Substitutions in an antibody Fv modelled against ribosomal protein bS6

The target was small ribosomal subunit protein bS6 from Lentisphaerota.

Target (residues unprefixed): MKKYEAVFILDMRKVEDEGKAFSEEFAQMIQSWGGSVVESNAMGRKQFAREIRKRKAGIYWNYIFELDPAKCKEIREKFRLDERVIRLLIINFERPEQVRSTLAVTTEIGE

Starting Fv (heavy chain H: and light chain L:, each numbered sequentially): VH: QITLKESGPTLVKPTQTLTLTCTVSGFSLTSYDVHWIRQPPGKALEWLGVIESDGDTYYNAAFMSRLTITKDNSKNQVVLTMNNMDPVDTATYYCARAIINIWVFDYWGQGTLVTVSS VL: DIQMTQSPSSLSASVGDRVTITCKASQDIEFMLAWYQQKPGKAPKLLIYDVPNRHTGVPDRFSGSGYGTDFTFTISSLQPEDIATYFCQQEYGEEVTFGQGTKLEIK

The predicted pose of the binder on its target:
């Protein structure tokens, strides 16, 4: 088991309840693969600098989860054709416990 | 096997129009965006523009007054036209395929050096 | 437009060394950054996209990290075939822009 961090950018016309149903599905999938979701963070709607799929904005979700590395490699393929997912980032979560997410730490210095 | 190949003149005189053809194989122009990118000798890559799978085009603002990108999906061809060439436009010109939804280029043509001189 | 500034402009290292190259964006580009390898006379080759994602067939020794404006590319153990120029690309803005490149040589 290793700890990972993901950002999903969701198509707001393809998800319900600002992506909460999607987040529940993601957590269930991770659990069925023997892992667990440690945190789920709604980052809200964000405008794109450039349209993606003719959308000017997307719904961002951040997940911190534990999963077998072999299964983690399968996540991108699982969602490759999923119309709800515009973009997906998955990284190792190797930061200290006091850092909640890599995304929240960017450019922040020991404040 | 995915391939892209640029073809066209390698020597162009100042003020002339450059026309380059990118011939693609192994993927459909109705599914993938194709971009044009150039590299002046010894310098950084410069993005010129894109024709998207649906036919929409976007151009680098610095070149948009003299750039046109068109395609023929059935012939697997993407065409770059660049008017009023100048010696500073001397570069290797590449066409490249973007990953779906992401303007990141997973396959590139070999490039063609276009020299603009009298 | 979004300017991409790489450092160093060149570096020399030995086989087996850990090599680190940085890329700084002139504004927040989230995770929308790619890394390319270009050998003399050849087209660029995609190594990494959306920060840590290795393109198919790219060896594990290549990695990327960062978010926002500051990004790092690492070769964990330099190999002889890694001699090339490396450059970043942002994909966030309305136009694509590239870093100026880092020329990597073997001592």
């Amino acid at each position: 088991m290793k700890k990972y961090e993901a950002v999903f950018i969701l198509d707001m016309r393809k998800v319900e309840d600002e992506g909460k149903a999607f987040s529940e599905e993601f957590a269930q999938m991770i659990q069925s693969w023997g892992g667990s979701v440690v945190e789920s963070n709604a980052m809200g709607r964000k405008q794109f600098a450039r349209e993606i799929r003719k959308r000017k904005a997307g719904i961002y979700w951040n997940y911190i989860f534990e999963l077998d590395p072999a299964k983690c490699k399968e996540i991108r393929e699982k969602f490759r054709l999923d119309e709800r997912v515009i973009r997906l980032l998955i990284i190792n979560f190797e930061r200290p416990e006091q850092v909640r997410s890599t995304l929240a730490v960017t450019t922040e210095i020991g404040e | 096997q995915i391939t892209l190949k640029e073809s066209g003149p390698t020597l162009v005189k100042p003020t002339q129009t450059l026309t380059l053809t990118c011939t693609v194989s192994g993927f459909s122009l109705t599914s993938y965006d194709v971009h044009w990118i150039r590299q002046p000798p010894g310098k950084a890559l410069e993005w010129l523009g894109v024709i998207e799978s649906d036919g929409d085009t976007y151009y680098n603002a610095a070149f948009m007054s003299r750039l046109t990108i068109t395609k023929d999906n059935s012939k697997n061809q993407v065409v770059l036209t660049m008017n009023n060439m100048d010696p500073v436009d001397t570069a290797t010109y590449y066409c490249a395929r973007a990953i779906i939804n992401i303007w990141v280029f997973d396959y590139w043509g070999q490039g063609t050096l276009v020299t603009v001189s009298s | 437009d979004i300017q991409m500034t790489q450092s160093p402009s060149s570096l020399s290292a030995s086989v087996g060394d850990r090599v680190t190259i940085t890329c700084k964006a002139s504004q927040d580009i989230e995770f929308m950054l790619a890394w390319y390898q270009q050998k003399p006379g050849k087209a660029p080759k995609l190594l990494i996209y959306d920060v840590p994602n290795r393109h198919t067939g790219v060896p594990d020794r290549f990695s990327g990290s960062g978010y926002g404006t500051d990004f790092t590319f690492t070769i964990s153990s330099l190999q002889p075939e890694d001699i090339a120029t490396y450059f970043c690309q942002q994909e966030y803005g309305e136009e694509v822009t590239f870093g100026q490149g880092t020329k990597l040589e073997i001592k």

All structures and effects on binding were computed, so they are plausible estimates and not measurements.

1. H:Asp54Phe + L:Glu94Ser. In the starting design, H:Asp54 of CDR-H2 formed a salt bridge with target Lys54, while L:Glu94 of CDR-L3 only grazed Ala49 and Arg50. The pair was predicted to impair binding, and the start remained the running best. The mutant could not be placed reliably on the target. Trading a carboxylate beside a lysine for an aromatic ring was a plausible cost, but the effects of the two substitutions could not be separated.

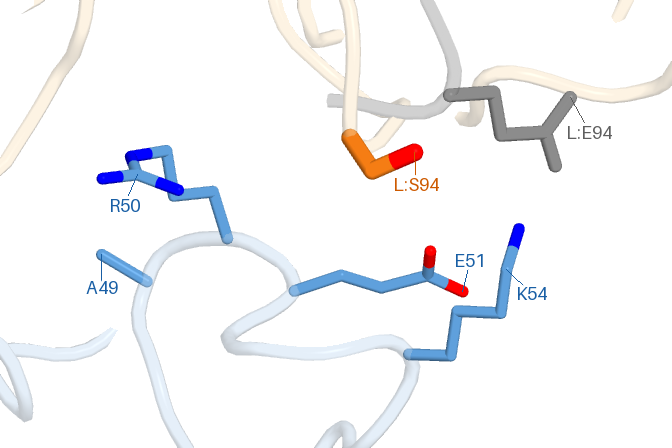
L:Glu94Ser is shown with the old side chain in gray, the new one in orange, and target Ala49, Arg50, Glu51 and Lys54 in blue. These views use one predicted model apiece and draw its polar contacts as dashes; the text follows the consensus of the predictions, so the two can differ.

2. L:Phe31Tyr + L:Glu94Ala. L:Phe31 of CDR-L1 lay against Val7, Ile9, Arg87 and Leu89 on the target's strands, and L:Glu94 sat at the fringe of Ala49 and Arg50. The calculation disfavored this mutant, and it was dropped. No dependable binding arrangement emerged. A tyrosine hydroxyl may have been hard to accommodate on that largely nonpolar patch, although removal of the glutamate could also have contributed.

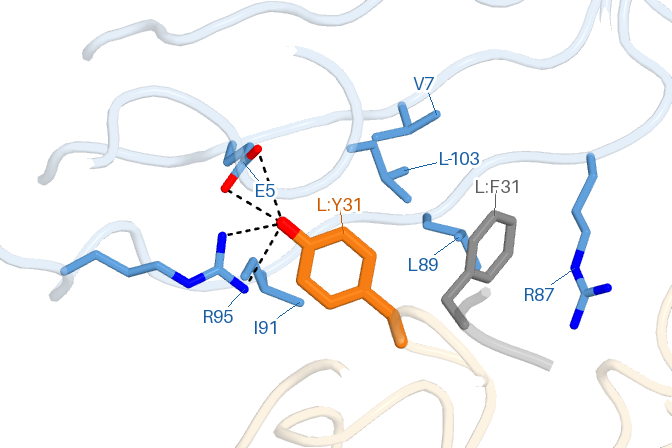
L:Phe31Tyr is shown among target residues including Val7, Arg87, Leu89 and Ile91.

3. L:Glu94Asp. This substitution shortened the side chain that skimmed Ala49 and Arg50 while keeping its charge. Predicted binding was essentially unchanged, so the glutamate stayed. The Fv shifted on the target, and L:Asp94 packed against Ile52 and Arg53, formed a salt bridge with Arg53, and hydrogen-bonded to the backbone of Arg53 and Lys54. Its own backbone bonded to that of Glu51. H:Tyr58, H:Ile100 and H:Trp103 gained packing on Lys54, Arg80 and Arg53, respectively, but H:Glu52, H:Asp54 and H:Asp56 lost their salt bridges to Lys54. The gains and losses appeared to cancel.

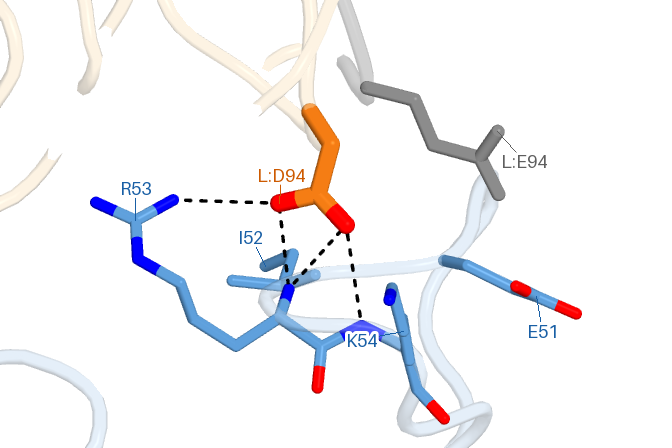
L:Glu94Asp is shown beside Glu51, Ile52, Arg53 and Lys54, with the old binder superimposed on the new pose.

4. H:Asn101Asp. The asparagine, in CDR-H3, rested against Arg53 and hydrogen-bonded to it. The predicted effect was positive, and this mutant became the running best. H:Asp101 formed a salt bridge with Arg53 and packed against both Ile52 and Arg53. Aspartate is nearly the same size as asparagine, so the likely benefit was a negative charge placed next to a basic target loop without any need for extra room.

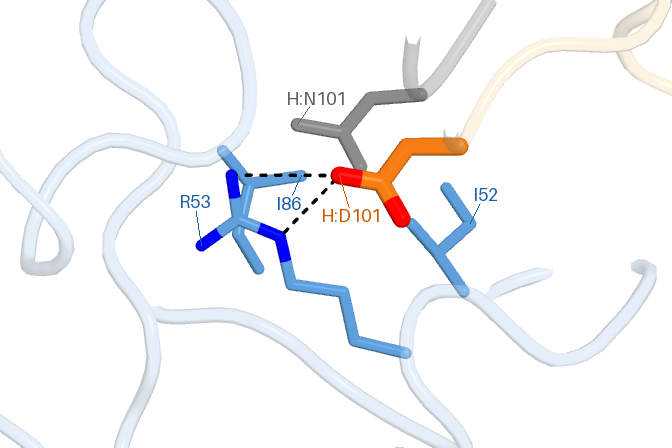
H:Asn101Asp is shown with target Ile52, Arg53 and Ile86.

5. L:Phe31Leu. In the running best, the phenylalanine contacted Ile9, Arg87 and Leu89. Predicted binding was greatly reduced, and the substitution was discarded. The modelled complex was too uncertain for new contacts to be read. Leucine is hydrophobic but smaller and branched, which suggested that this stretch of sheet needed the broad, flat face of a ring.

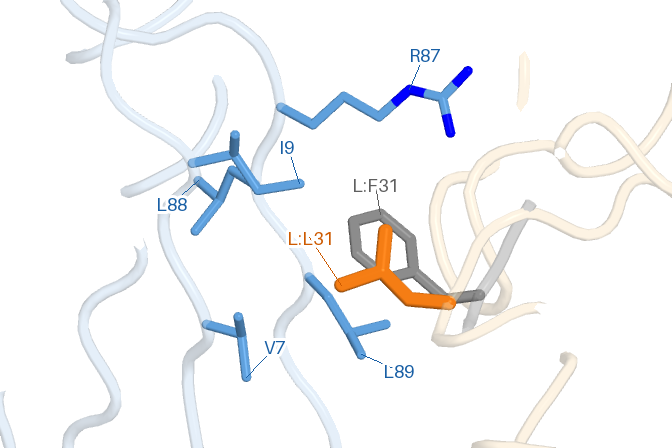
L:Phe31Leu is shown with Val7, Ile9, Arg87, Leu88 and Leu89 of the target.

6. L:Gly93Leu. This CDR-L3 glycine made only glancing contact with Ala49 and Arg50. The mutant was strongly disfavored by the calculation, and glycine was retained. No trustworthy pose was obtained. The original contacts were too slight to explain so large an effect. There may have been no space for a side chain, or the loop may have needed a backbone shape that glycine adopts most easily.

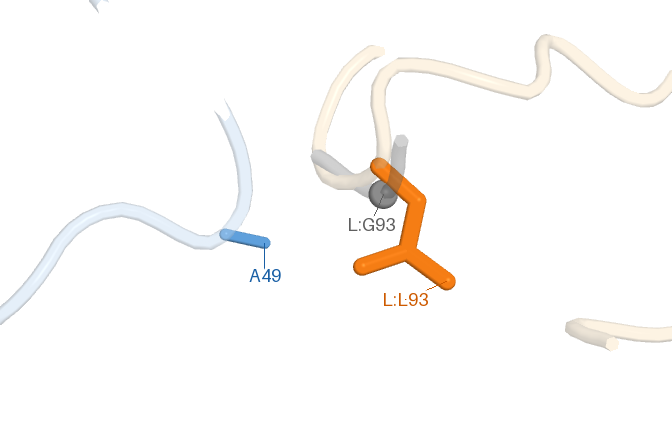
L:Gly93Leu is shown near Ala49, with the mutant superimposed on the earlier design's pose.

7. L:Tyr92Ala. The tyrosine, also in CDR-L3, packed against Ala49. Its truncation was predicted to impair binding and was not kept. L:Ala92 only brushed Ala49 and Arg50. A methyl group was probably too short to cover the part of the target loop that the ring had reached.

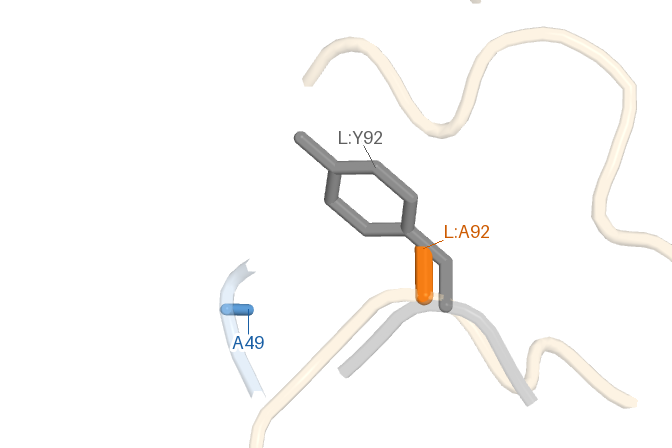
L:Tyr92Ala is shown next to target Ala49.

8. L:Asn53Gln + L:Tyr92Leu. L:Asn53 of CDR-L2 hydrogen-bonded to Arg76 on a target helix, and L:Tyr92 rested on Ala49. The predicted effect was strongly negative, leaving the running best as it was. The calculation gave no firm placement for the Fv. The longer glutamine might have misaligned the hydrogen bond, and leucine might have been a poor stand-in for the ring, but the share of each was unknown.

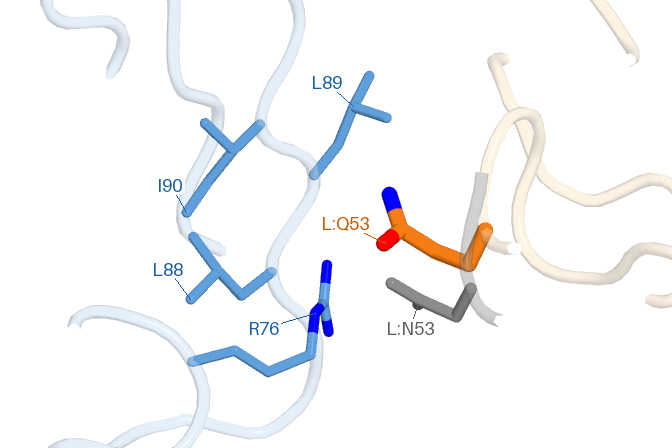
L:Asn53Gln is shown with Arg76, Leu88, Leu89 and Ile90.

9. H:Asp54Asn + H:Trp103Val. H:Asp54 was paired with the charge of target Lys54, and H:Trp103 of CDR-H3 lay against Arg50. Predicted binding was sharply reduced, and neither substitution was carried forward. The mutant's contacts could not be assigned with confidence. It lacked both a negative charge and a large ring of the kind that packs well against arginine, and either loss could have been responsible.

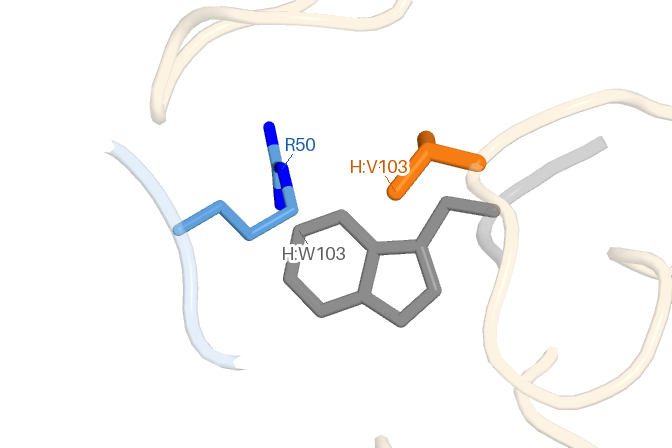
H:Trp103Val is shown beside target Arg50.

10. H:Ile102Phe. The isoleucine, in CDR-H3, packed against Arg87. The substitution was predicted to improve binding greatly, and it joined H:Asp101 in the running best. H:Phe102 still lay on Arg87, while H:Asp101 gained a backbone hydrogen bond with that residue, L:Phe31 reached Val7, and L:Met32 reached Ile52. A flat ring probably suited the arginine better than a branched chain did, and the added contacts suggested that both chains had settled more closely onto the target.

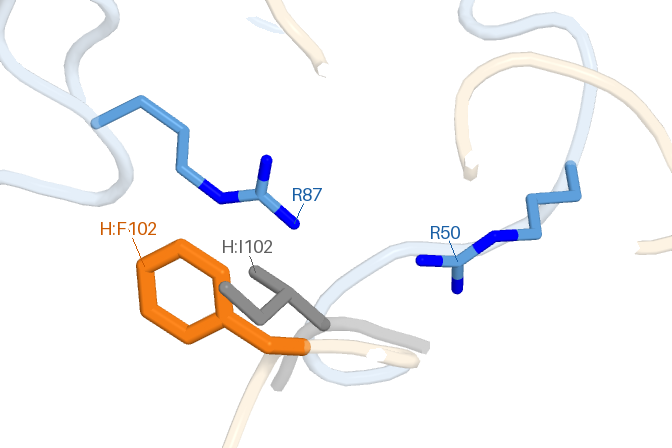
H:Ile102Phe is shown with target Arg50 and Arg87.

11. H:Tyr58Trp. This CDR-H2 tyrosine had only marginal contact with Lys54. The predicted effect was about neutral, and tyrosine was kept. H:Trp58 made no consistent contact with the target, so its larger ring presumably added little at the edge of the interface.

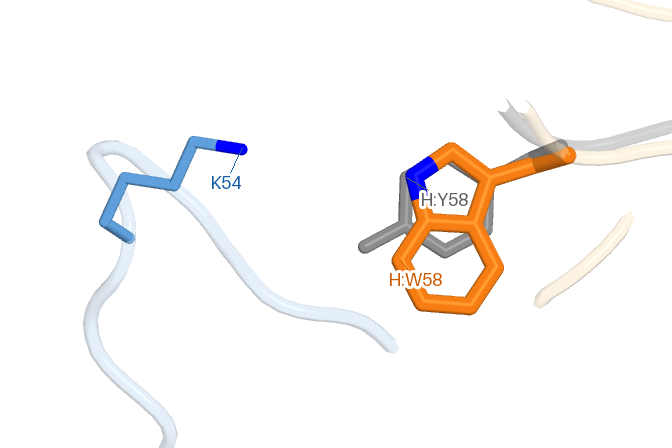
H:Tyr58Trp is shown with target Lys54.

12. L:Asp50Ile + L:Gly93Leu. L:Asp50 of CDR-L2 formed a salt bridge with Arg87, and L:Gly93 lay just within reach of Ala49 and Arg50. The calculation heavily disfavored the pair, which was set aside. The position of the Fv was left uncertain. L:Gly93Leu alone had caused a large predicted loss in mutant 6 and might have sufficed here, so the cost of removing the salt bridge remained unresolved.

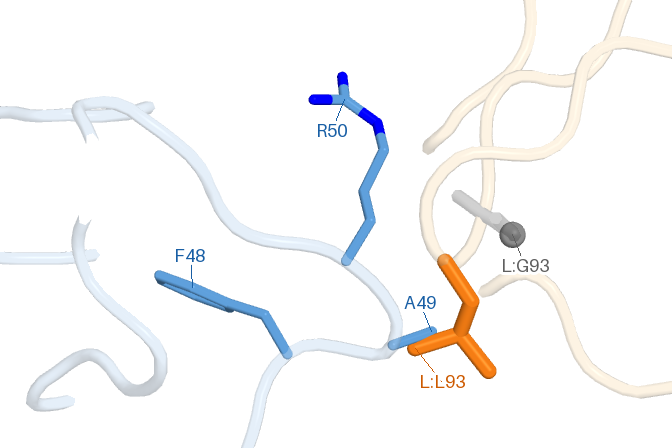
L:Gly93Leu is shown near Phe48, Ala49 and Arg50, with the mutant overlaid on the earlier design's pose.

13. L:Met32Phe + L:Pro52Val. L:Met32 of CDR-L1 contacted target Ile52 and Arg87, and L:Pro52 of CDR-L2 contacted Leu89. Predicted binding was improved, and both substitutions entered the running best. L:Phe32 packed against Ile9 and Ile52, while L:Val52 kept the contact with Leu89. The ring may have helped by spanning nonpolar side chains on a strand and a loop, and valine may have fitted CDR-L2 better, but neither was tested alone.

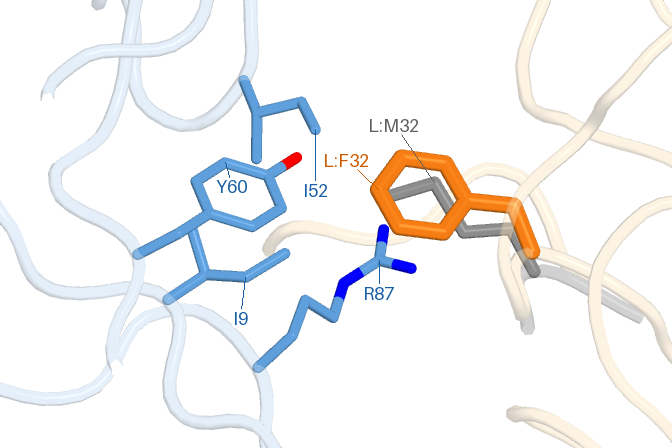
L:Met32Phe is shown among Ile9, Ile52, Tyr60 and Arg87.

14. L:Glu30Thr. The glutamate, in CDR-L1, lay against Tyr60 and hydrogen-bonded to it. The predicted effect was negative, so the running best stood. L:Thr30 had no persistent target contact, and L:Tyr92 lost its packing on Ala49, although L:Phe32 picked up Arg87. Threonine can form hydrogen bonds but was probably too short to reach Tyr60.

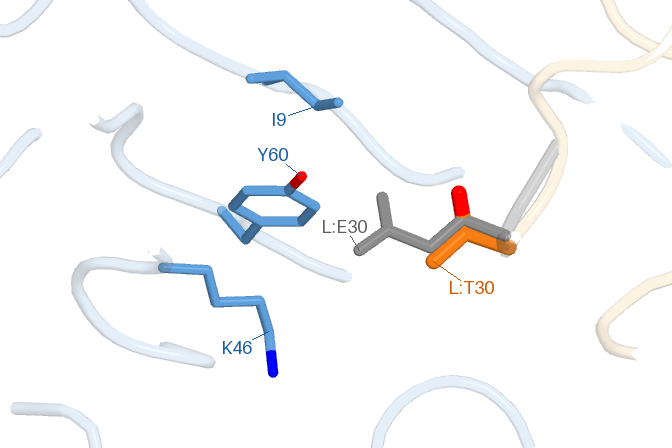
L:Glu30Thr is shown with Ile9, Lys46 and Tyr60.

15. H:Trp103Ile + L:Tyr92Asp. The tryptophan and tyrosine covered neighboring loop residues, Arg50 and Ala49 respectively. Replacing them was predicted to impair binding severely, and both were retained. H:Ile103 still touched Arg50, but L:Asp92 scarcely met Ala49 and Arg50. L:Glu91 lost its backbone hydrogen bond and salt bridge with Arg50, and L:Phe32 lost Ile52. The rings seemed to support a wider network along this loop, although the two substitutions were not separated.

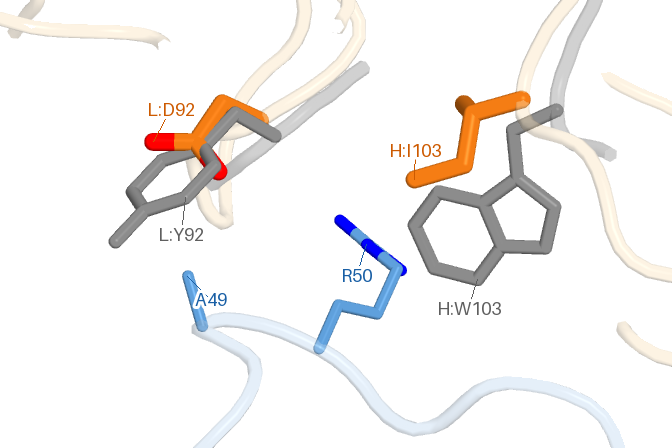
H:Trp103Ile + L:Tyr92Asp is shown with Ala49 and Arg50.

16. H:Phe102Tyr + L:Asp28Glu. H:Phe102 rested on Arg87, and L:Asp28 of CDR-L1 lightly touched Thr106. Predicted binding was about unchanged, and the pair was not adopted. H:Tyr102 kept the packing on Arg87, which L:Phe32 now also contacted, while L:Glu28 found no stable partner on the target. The simplest reading was that either ring served against the arginine and that the peripheral acid mattered little.

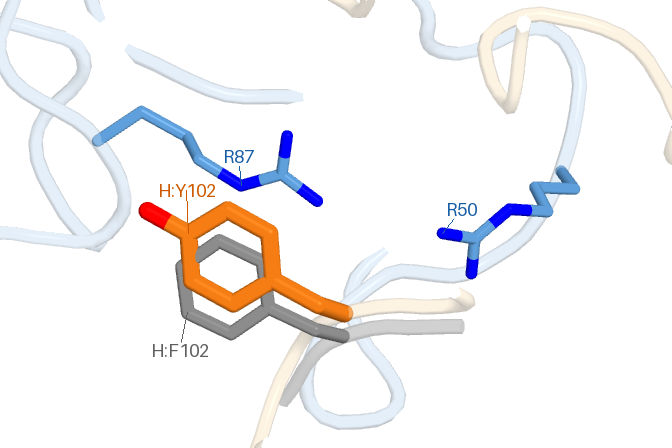
H:Phe102Tyr is shown beside Arg50 and Arg87.

The best design overall was mutant 13, which carried H:Asn101Asp + H:Ile102Phe + L:Met32Phe + L:Pro52Val. The calculation favored it over the start by a wide margin, and its interface was modelled with confidence.

Final Fv: VH: QITLKESGPTLVKPTQTLTLTCTVSGFSLTSYDVHWIRQPPGKALEWLGVIESDGDTYYNAAFMSRLTITKDNSKNQVVLTMNNMDPVDTATYYCARAIIDFWVFDYWGQGTLVTVSS VL: DIQMTQSPSSLSASVGDRVTITCKASQDIEFFLAWYQQKPGKAPKLLIYDVVNRHTGVPDRFSGSGYGTDFTFTISSLQPEDIATYFCQQEYGEEVTFGQGTKLEIK

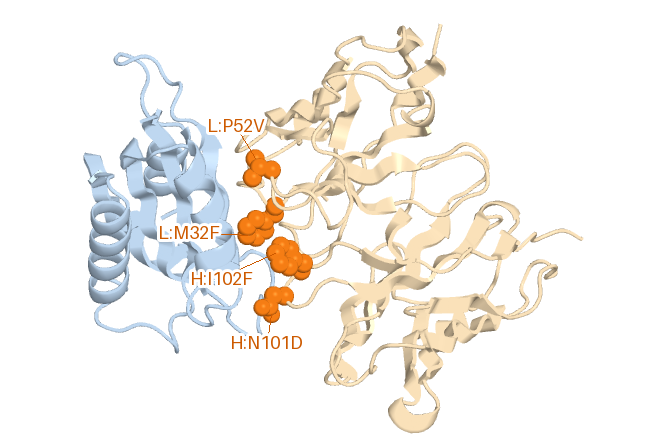
The whole final complex is shown with the target in pale blue, the binder in pale orange, and the side chains that differ from the start as orange spheres.

Against this target, the predictions favored acidic side chains facing the basic residues and aromatic rings covering the arginines and nonpolar patches. The clearest case for charge was H:Asp101 against Arg53. The final model also paired H:Glu52, H:Asp54 and H:Asp56 with Lys54, L:Asp50 with Arg87, and L:Glu91 with Arg50 and Arg87, although none of these was substituted alone. The long L:Glu30 side chain was preferred at Tyr60, and L:Asn53 supplied a hydrogen bond to Arg76.

The best-supported rings were L:Phe31 on the sheet around Ile9 and Leu89, L:Tyr92 on Ala49, and H:Phe102 on Arg87, where tyrosine also appeared acceptable. Evidence from paired substitutions supported H:Trp103 on Arg50, and L:Phe32 together with L:Val52 on Ile9, Ile52 and Leu89. Framework residue L:Tyr67, which was never varied, extended the packing to Leu103 and Thr106. The predictions argued against replacing the contacting rings with smaller side chains, shortening L:Glu30 or putting a bulky residue in place of L:Gly93. Less directly, they also disfavored adding a hydroxyl to L:Phe31 or removing the charge of H:Asp54.